Fitting a minibinder to a bacterial kinase association-domain protein

A phenylalanine on one of the target's strands dominated this site, with side chains from the binder's second and third helices gathered around it. The target was a bacterial calcium/calmodulin dependent protein kinase II association-domain protein, and the binder was a helical minibinder of 75 residues. All structures and effects here came from comparing computer predictions, and none was measured.

Target sequence: MKKKSEIEALFEEWNQALQSGDPEKVASLYAPDAVLLPTVSNQVRRNRQEIKEYFQVFLARKPKGSIDWSNIRIFEDIAINSGIYTFELSPPGETPFSVQARYTFVYQWSGERWLIIEHHSSVMPE

Starting binder: MREYLRRVLASGQLAASATIALFRLHDFFAENPEKYTAETRELLRELAEAISGPWNAENKRKMRSALRRFIRALQ

Folding the sequences together gives this model.
């Protein structure tokens, strides 16, 4: 019943939330006790408030994501999207730059919507 | 900051470490705007450009050069 295209749309929703500049909007896509291992911090974020705090800083760079490669697996109420994405970063008054990272999103159906329960993002090793 | 950048230069994974350093430098200058000068802005631009290109020997040399000059510029 759940489709790959439905899970692809979740990335686009997250990407649009990034582009909104609103860290609360980004954090609302995560479950209340979601875990984020973020690209540019050593600190694991273990709930929605800590995730919001990460994005308060990250969104200042006006990130815009794009998928370079993606693999989606769907089980009953769990979906996994793993791949590589590129962020285009445009910090105000600074030179724009790009960062490529490996990611895994794990989504769980709450009964009403998909929420991110795990998110890992790491810079390419080389 | 200077000690951190020295550790980045010593890293066996220079390009990855320099990428993280770029984010740290942006945060550092946001918190210390008096240290954000024409010189350090130019160094940020050079580092950003090198990181955004292919991670080849030429761009890694540019990363090292920018990082060394940051260390000198950040008393």
């Amino acid at each position: 019943m759940k489709k790959k295209s439905e899970i692809e749309a979740l990335f686009e929703e997250w990407n649009q939330a990034l582009q909104s500049g609103d860290p609360e909007k980004v954090a609302s896509l995560y479950a209340p006790d979601a875990v984020l291992l973020p690209t540019v911090s050593n600190q694991v974020r273990r709930n929605r408030q800590e995730i919001k705090e990460y994005f308060q800083v990250f969104l200042a760079r006006k990130p815009k994501g794009s998928i370079d490669w993606s693999n989606i697996r769907i089980f009953e109420d769990i979906a996994i999207n793993s791949g590589i994405y590129t962020f285009e970063l445009s910090p105000p008054g600074e030179t724009p730059f790009s960062v490529q990272a490996r990611y895994t999103f794990v989504y769980q159906w709450s009964g009403e919507r998909w929420l991110i329960i795990e998110h890992h993002s790491s810079v390419m090793p080389e | 900051m200077r000690e951190y950048l020295r550790r980045v230069l010593a890293s066996g994974q220079l390009a990855a470490s320099a990428t993280i350093a770029l984010f740290r430098l942006h945060d550092f200058f946001a918190e210390n705007p008096e240290k954000y000068t024409a010189e350090t802005r130019e160094l940020l631009r050079e580092l950003a450009e090198a990181i955004s290109g292919p991670w080849n020997a030429e761009n890694k040399r540019k990363m090292r050069s920018a990082l060394r000059r940051f260390i000198r510029a950040l008393q």

That phenylalanine, Phe97, met the binder's Leu22, Phe23, His26 and Ala48. Phe23 also reached the target's Val40, Phe58, Arg61, Leu89 and Val99, a largely hydrophobic group. A script chose the edits, applying each set to the best binder so far, called the working design.

The first design was E49I+W55H. Glu49, in helix 3, had no steady target contact, while the loop residue Trp55 lay against the target's Met124 and Glu126. The result was a predicted gain, and this became the working design. Ile49 grazed the target's Thr95, and His55 gave up Met124 but stayed against Glu126 and hydrogen-bonded to its backbone. A smaller, polar ring may suit the end of the target chain, though either edit could have contributed.

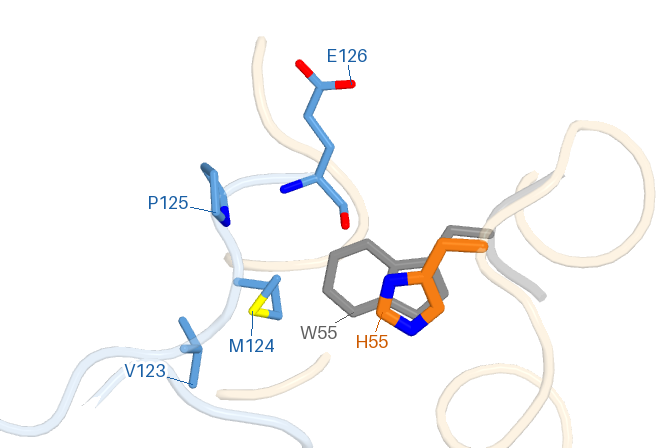
W55H beside target residues Val123 to Glu126, with the old side chain gray, the new one orange and the target's residues blue. Here and below, any dashes link polar atoms that lie close in one sampled model; the discussion ignores those that don't recur across predictions.

Next came F23K+I51Q. Phe23, in helix 2, sat among the target's Val40, Arg61, Leu89, Phe97 and Val99, while Ile51, in helix 3, only brushed its Ser98. The predicted loss was large. The binder could no longer be placed with confidence, plausibly because a charged lysine is a poor substitute for an aromatic ring among hydrophobic groups and beside an arginine. Gln51 may have added to the cost.

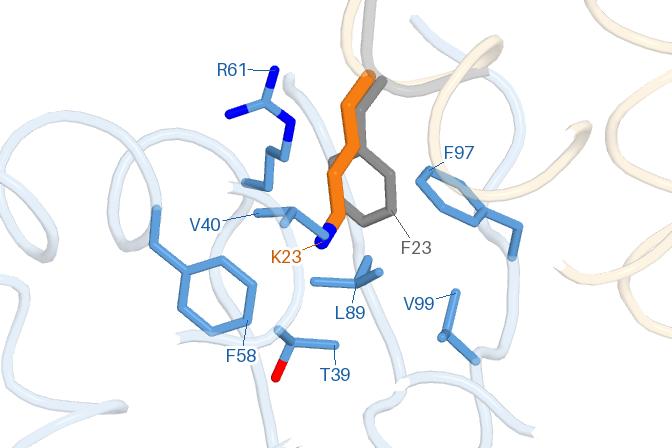
F23K laid onto the earlier design's pose, among target residues including Val40, Arg61, Leu89 and Phe97.

A16L+R45F changed Ala16 in helix 2, which rested on the target's Pro125, and Arg45 in helix 3, which rested on its Thr95. This pair was expected to hurt badly. No reliable arrangement of the complex emerged, so there were no new contacts to inspect. Leucine may have crowded the proline, or a rigid ring may have fitted poorly where a flexible arginine had been.

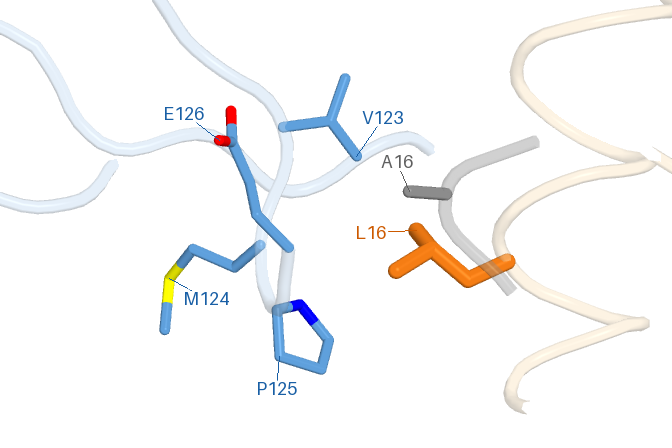
A16L near the target's Val123, Met124, Pro125 and Glu126.

In A30K+R68E, neither Ala30 in helix 2 nor Arg68 in helix 4 had been in steady contact with the target. The edits brought a predicted gain, and both joined the working design. The new side chains found no lasting partners on the target either, and the binder's Gln13 lost its packing against the target's Pro125. The contacts did not explain this result.

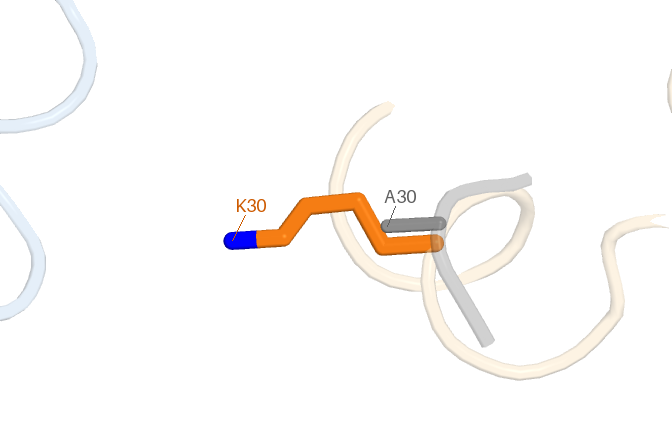
A30K, with no target residue near enough to be drawn.

L22A+I51A shortened Leu22, a helix 2 neighbor of the target's Phe97, and Ile51, which lightly touched its Ser98. A large predicted loss followed, and the binder's position became uncertain. Alanine covers much less of an aromatic ring than leucine does, so lost packing was a reasonable explanation, although the two edits were not separated.

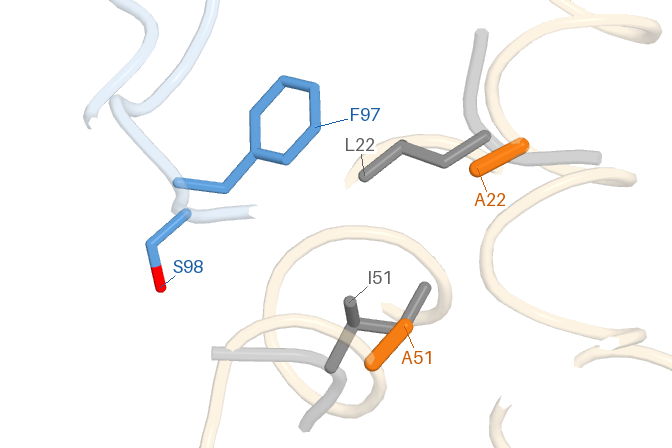
L22A and I51A beside the target's Phe97 and Ser98.

I49E+I51V restored the original glutamate at position 49 and trimmed Ile51. The two isoleucines had skimmed the target's Thr95 and Ser98, respectively. Together the edits were expected to hurt. Glu49 made no steady contact, while Val51 still brushed Ser98. Even glancing hydrophobic contacts may have mattered, or valine may have supported helix 3 less well.

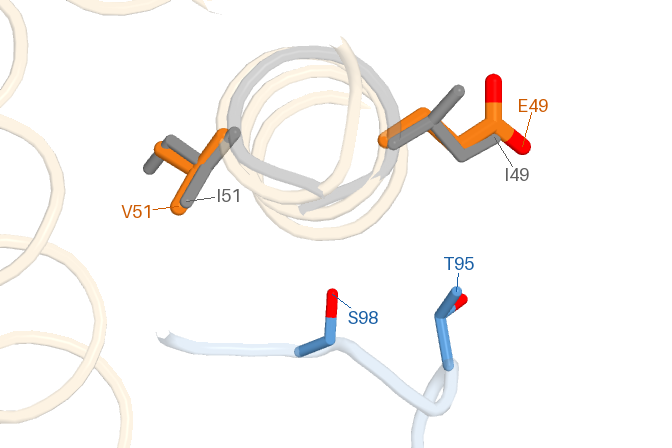
I49E and I51V with the target's Thr95 and Ser98.

I20L stood alone, at a helix 2 position that lay against the target's Val40 and Val123. The prediction was essentially unchanged, and the working design kept Ile20. Leucine reached the same valines, suggesting that this spot accepted either branching pattern in a hydrophobic side chain of that size.

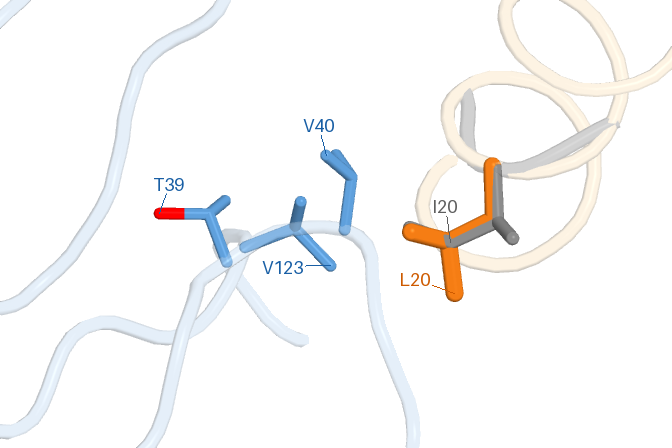
I20L near the target's Thr39, Val40 and Val123.

I20V+I51L revisited Ile20 and its contact with those valines, along with Ile51 at the fringe of the target's Ser98. This design gave a predicted loss. Leu51 kept the faint touch on Ser98, but Val20 had no steady contact. Valine, one carbon smaller, probably fell short of a surface that isoleucine and leucine both reached, though an effect of Leu51 could not be excluded.

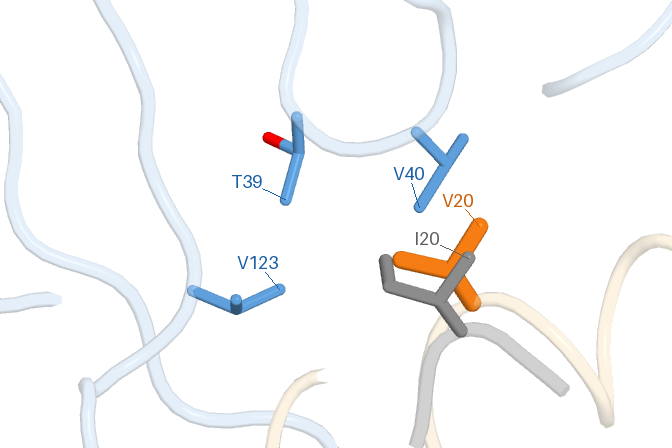
I20V with the target's Thr39, Val40 and Val123.

A16G+R45M replaced the alanine against the target's Pro125 and the arginine against its Thr95. The combination was expected to hurt. Yet Gly16 formed a backbone-to-backbone hydrogen bond with Pro125, Met45 stayed on Thr95, and the binder's Gln13 and Ala15 gained packing on the target's Pro125 and Glu126, respectively. These contacts did not account for the loss. Glycine's tendency to loosen helices was one possible cause, and removal of arginine's charge another.

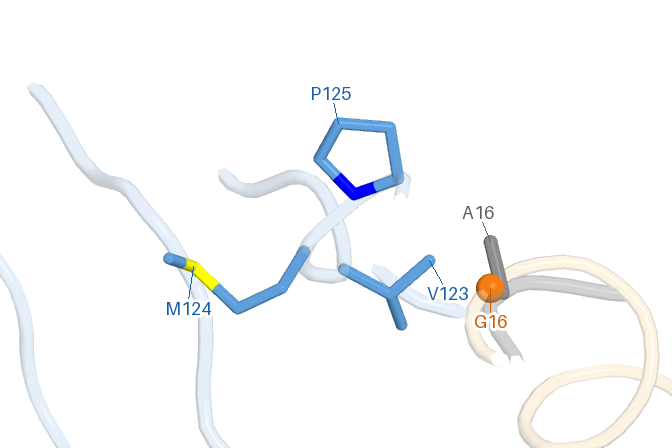
A16G beside the target's Val123, Met124 and Pro125.

Q13S+L22A altered the loop residue Gln13, which grazed the target's Pro125 and Glu126, and again shortened the leucine against its Phe97. The predicted loss was steep. Ser13 brushed only Pro125, and Ala22 had no steady contact, although the binder's Ile51 now leaned on Phe97. Both designs containing L22A had fared very poorly, which pointed to the leucine's importance without isolating it.

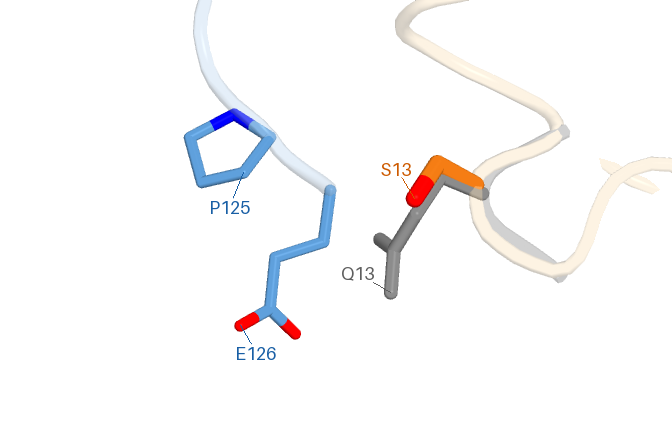
Q13S near the target's Pro125 and Glu126.

F23Y+R45Q added a hydroxyl to the ring seated among the target's Val40, Arg61, Leu89, Phe97 and Val99, and replaced the arginine on its Thr95. These edits were expected to hurt a great deal. Gln45 still met Thr95, while Tyr23 kept Val40, Leu89 and Val99 but lost Arg61 and Phe97. Accommodating a polar hydroxyl may have shifted the ring. However, every design that replaced Arg45 had lost ground, so that edit was also suspect.

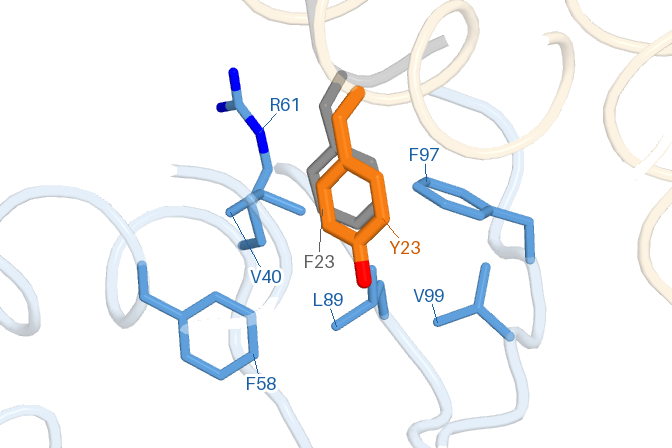
F23Y among the target's Val40, Phe58, Arg61, Leu89, Phe97 and Val99.

T19F+L22W put aromatic rings on helix 2, where Thr19 had touched the target's Val99 and Leu22 its Phe97. The outcome was a large predicted loss, with no dependable placement of the binder. Two bulky groups one helical turn apart may have overfilled an already close fit.

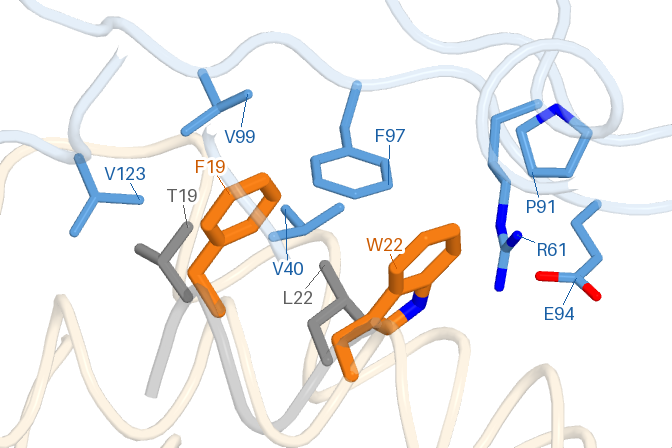
T19F and L22W with target residues including Val40, Phe97 and Val99.

L22N+S52H exchanged the same leucine on the target's Phe97, together with Ser52 in helix 3, which hydrogen-bonded to the backbone of the target's Ser98. Here too the predicted loss was severe, and the complex was too uncertain to interpret. Polar asparagine was probably a poor cover for the ring, and histidine may have been too large to approach the strand as serine had.

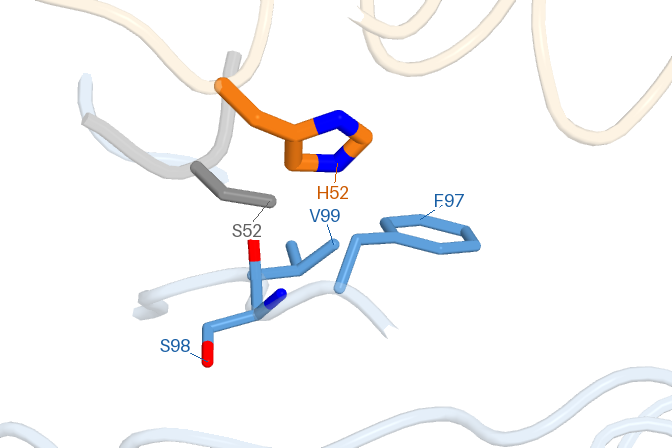
S52H beside the target's Phe97, Ser98 and Val99.

Y36K replaced a loop tyrosine that lay against the target's Glu94 and hydrogen-bonded to it. The edit was expected to help, and it entered the working design. Lys36 formed a salt bridge with the same glutamate. Because this edit came alone, the gain could be assigned to it, most likely through the pairing of a flexible, positively charged side chain with an acidic loop residue.

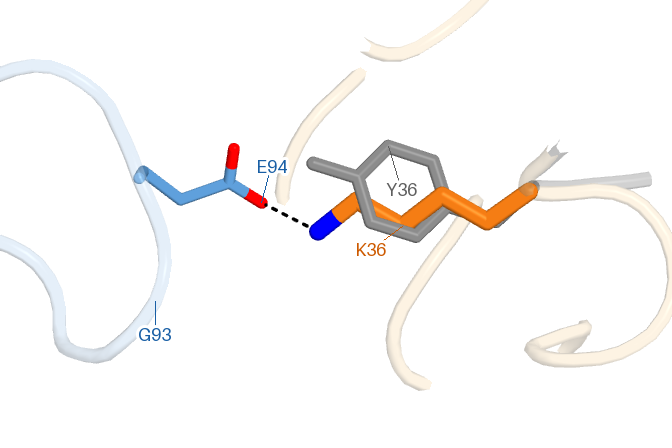
Y36K near the target's Gly93 and Glu94.

Q13N shortened the loop glutamine that skimmed the target's Pro125 and Glu126. It produced a predicted loss. Asn13 grazed only Pro125, the binder's Ala16 lost its packing on that proline, and its His55 lost the hydrogen bond to the Glu126 backbone. A small change at the rim seemed to have unsettled neighboring contacts along the target's tail.

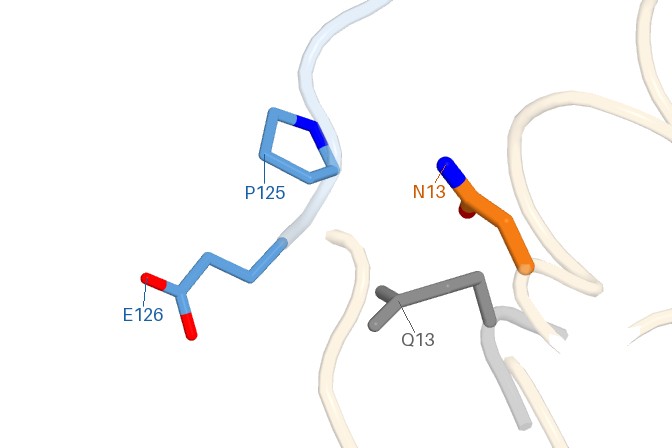
Q13N with the target's Pro125 and Glu126.

H26L+D27Y changed adjacent residues in helix 2. His26 had rested against the target's Glu94 and Phe97, and Asp27 had formed a salt bridge with its Arg61. The pair was expected to hurt greatly, and no trustworthy binding geometry remained. Tyrosine lacks the charge for that bridge, and leucine may have suited the glutamate less well than histidine, but their shares of the loss were unknown.

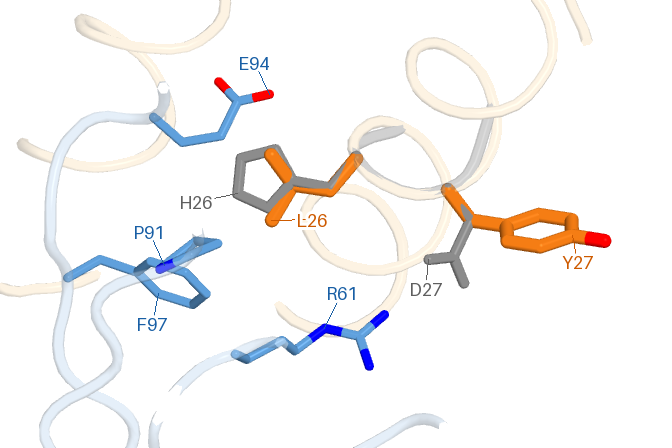
H26L and D27Y laid onto the earlier design's pose, with the target's Arg61, Pro91, Glu94 and Phe97.

The best design overall carried A30K+Y36K+E49I+W55H+R68E. It showed a large predicted gain over the start, and its interface was modelled with confidence.

Final binder: MREYLRRVLASGQLAASATIALFRLHDFFKENPEKKTAETRELLRELAIAISGPHNAENKRKMRSALERFIRALQ

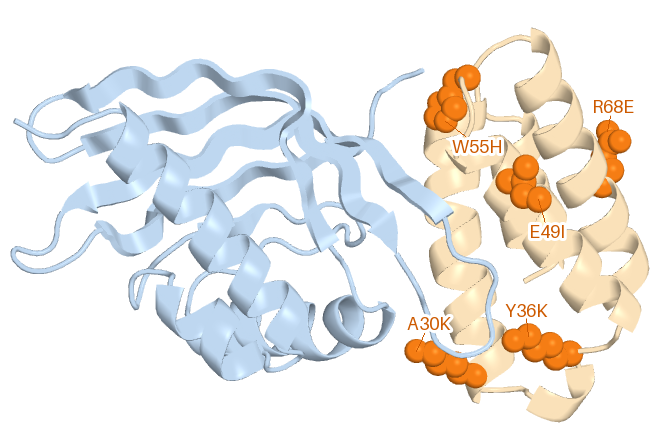
The whole final complex, with the target pale blue, the binder pale orange and side chains that differ from the start as orange spheres.

The predictions favored leaving the contact face of binder helix 2 intact: Phe23 in the hydrophobic patch, Leu22 and His26 on the target's Phe97, Thr19 on its Val99, a small Ala16 on its Pro125, and isoleucine or leucine at position 20 to reach its Val40 and Val123. In helix 3, the favored binder kept Arg45 and Ala48 against the target's Thr95, Ala48 also against Phe97, Ser52 bonded to the target's Ser98 backbone, and isoleucines at 49 and 51.

Around that center, the predictions preferred polar partners: Asp27 for the target's Arg61, Lys36 for its Glu94, and His55 and Gln13 by its tail. They disfavored designs that put charge or a hydroxyl at binder position 23, shrank or enlarged Leu22, shortened Ile20 or removed the Asp27 salt bridge, although each of those changes was tried only alongside another edit.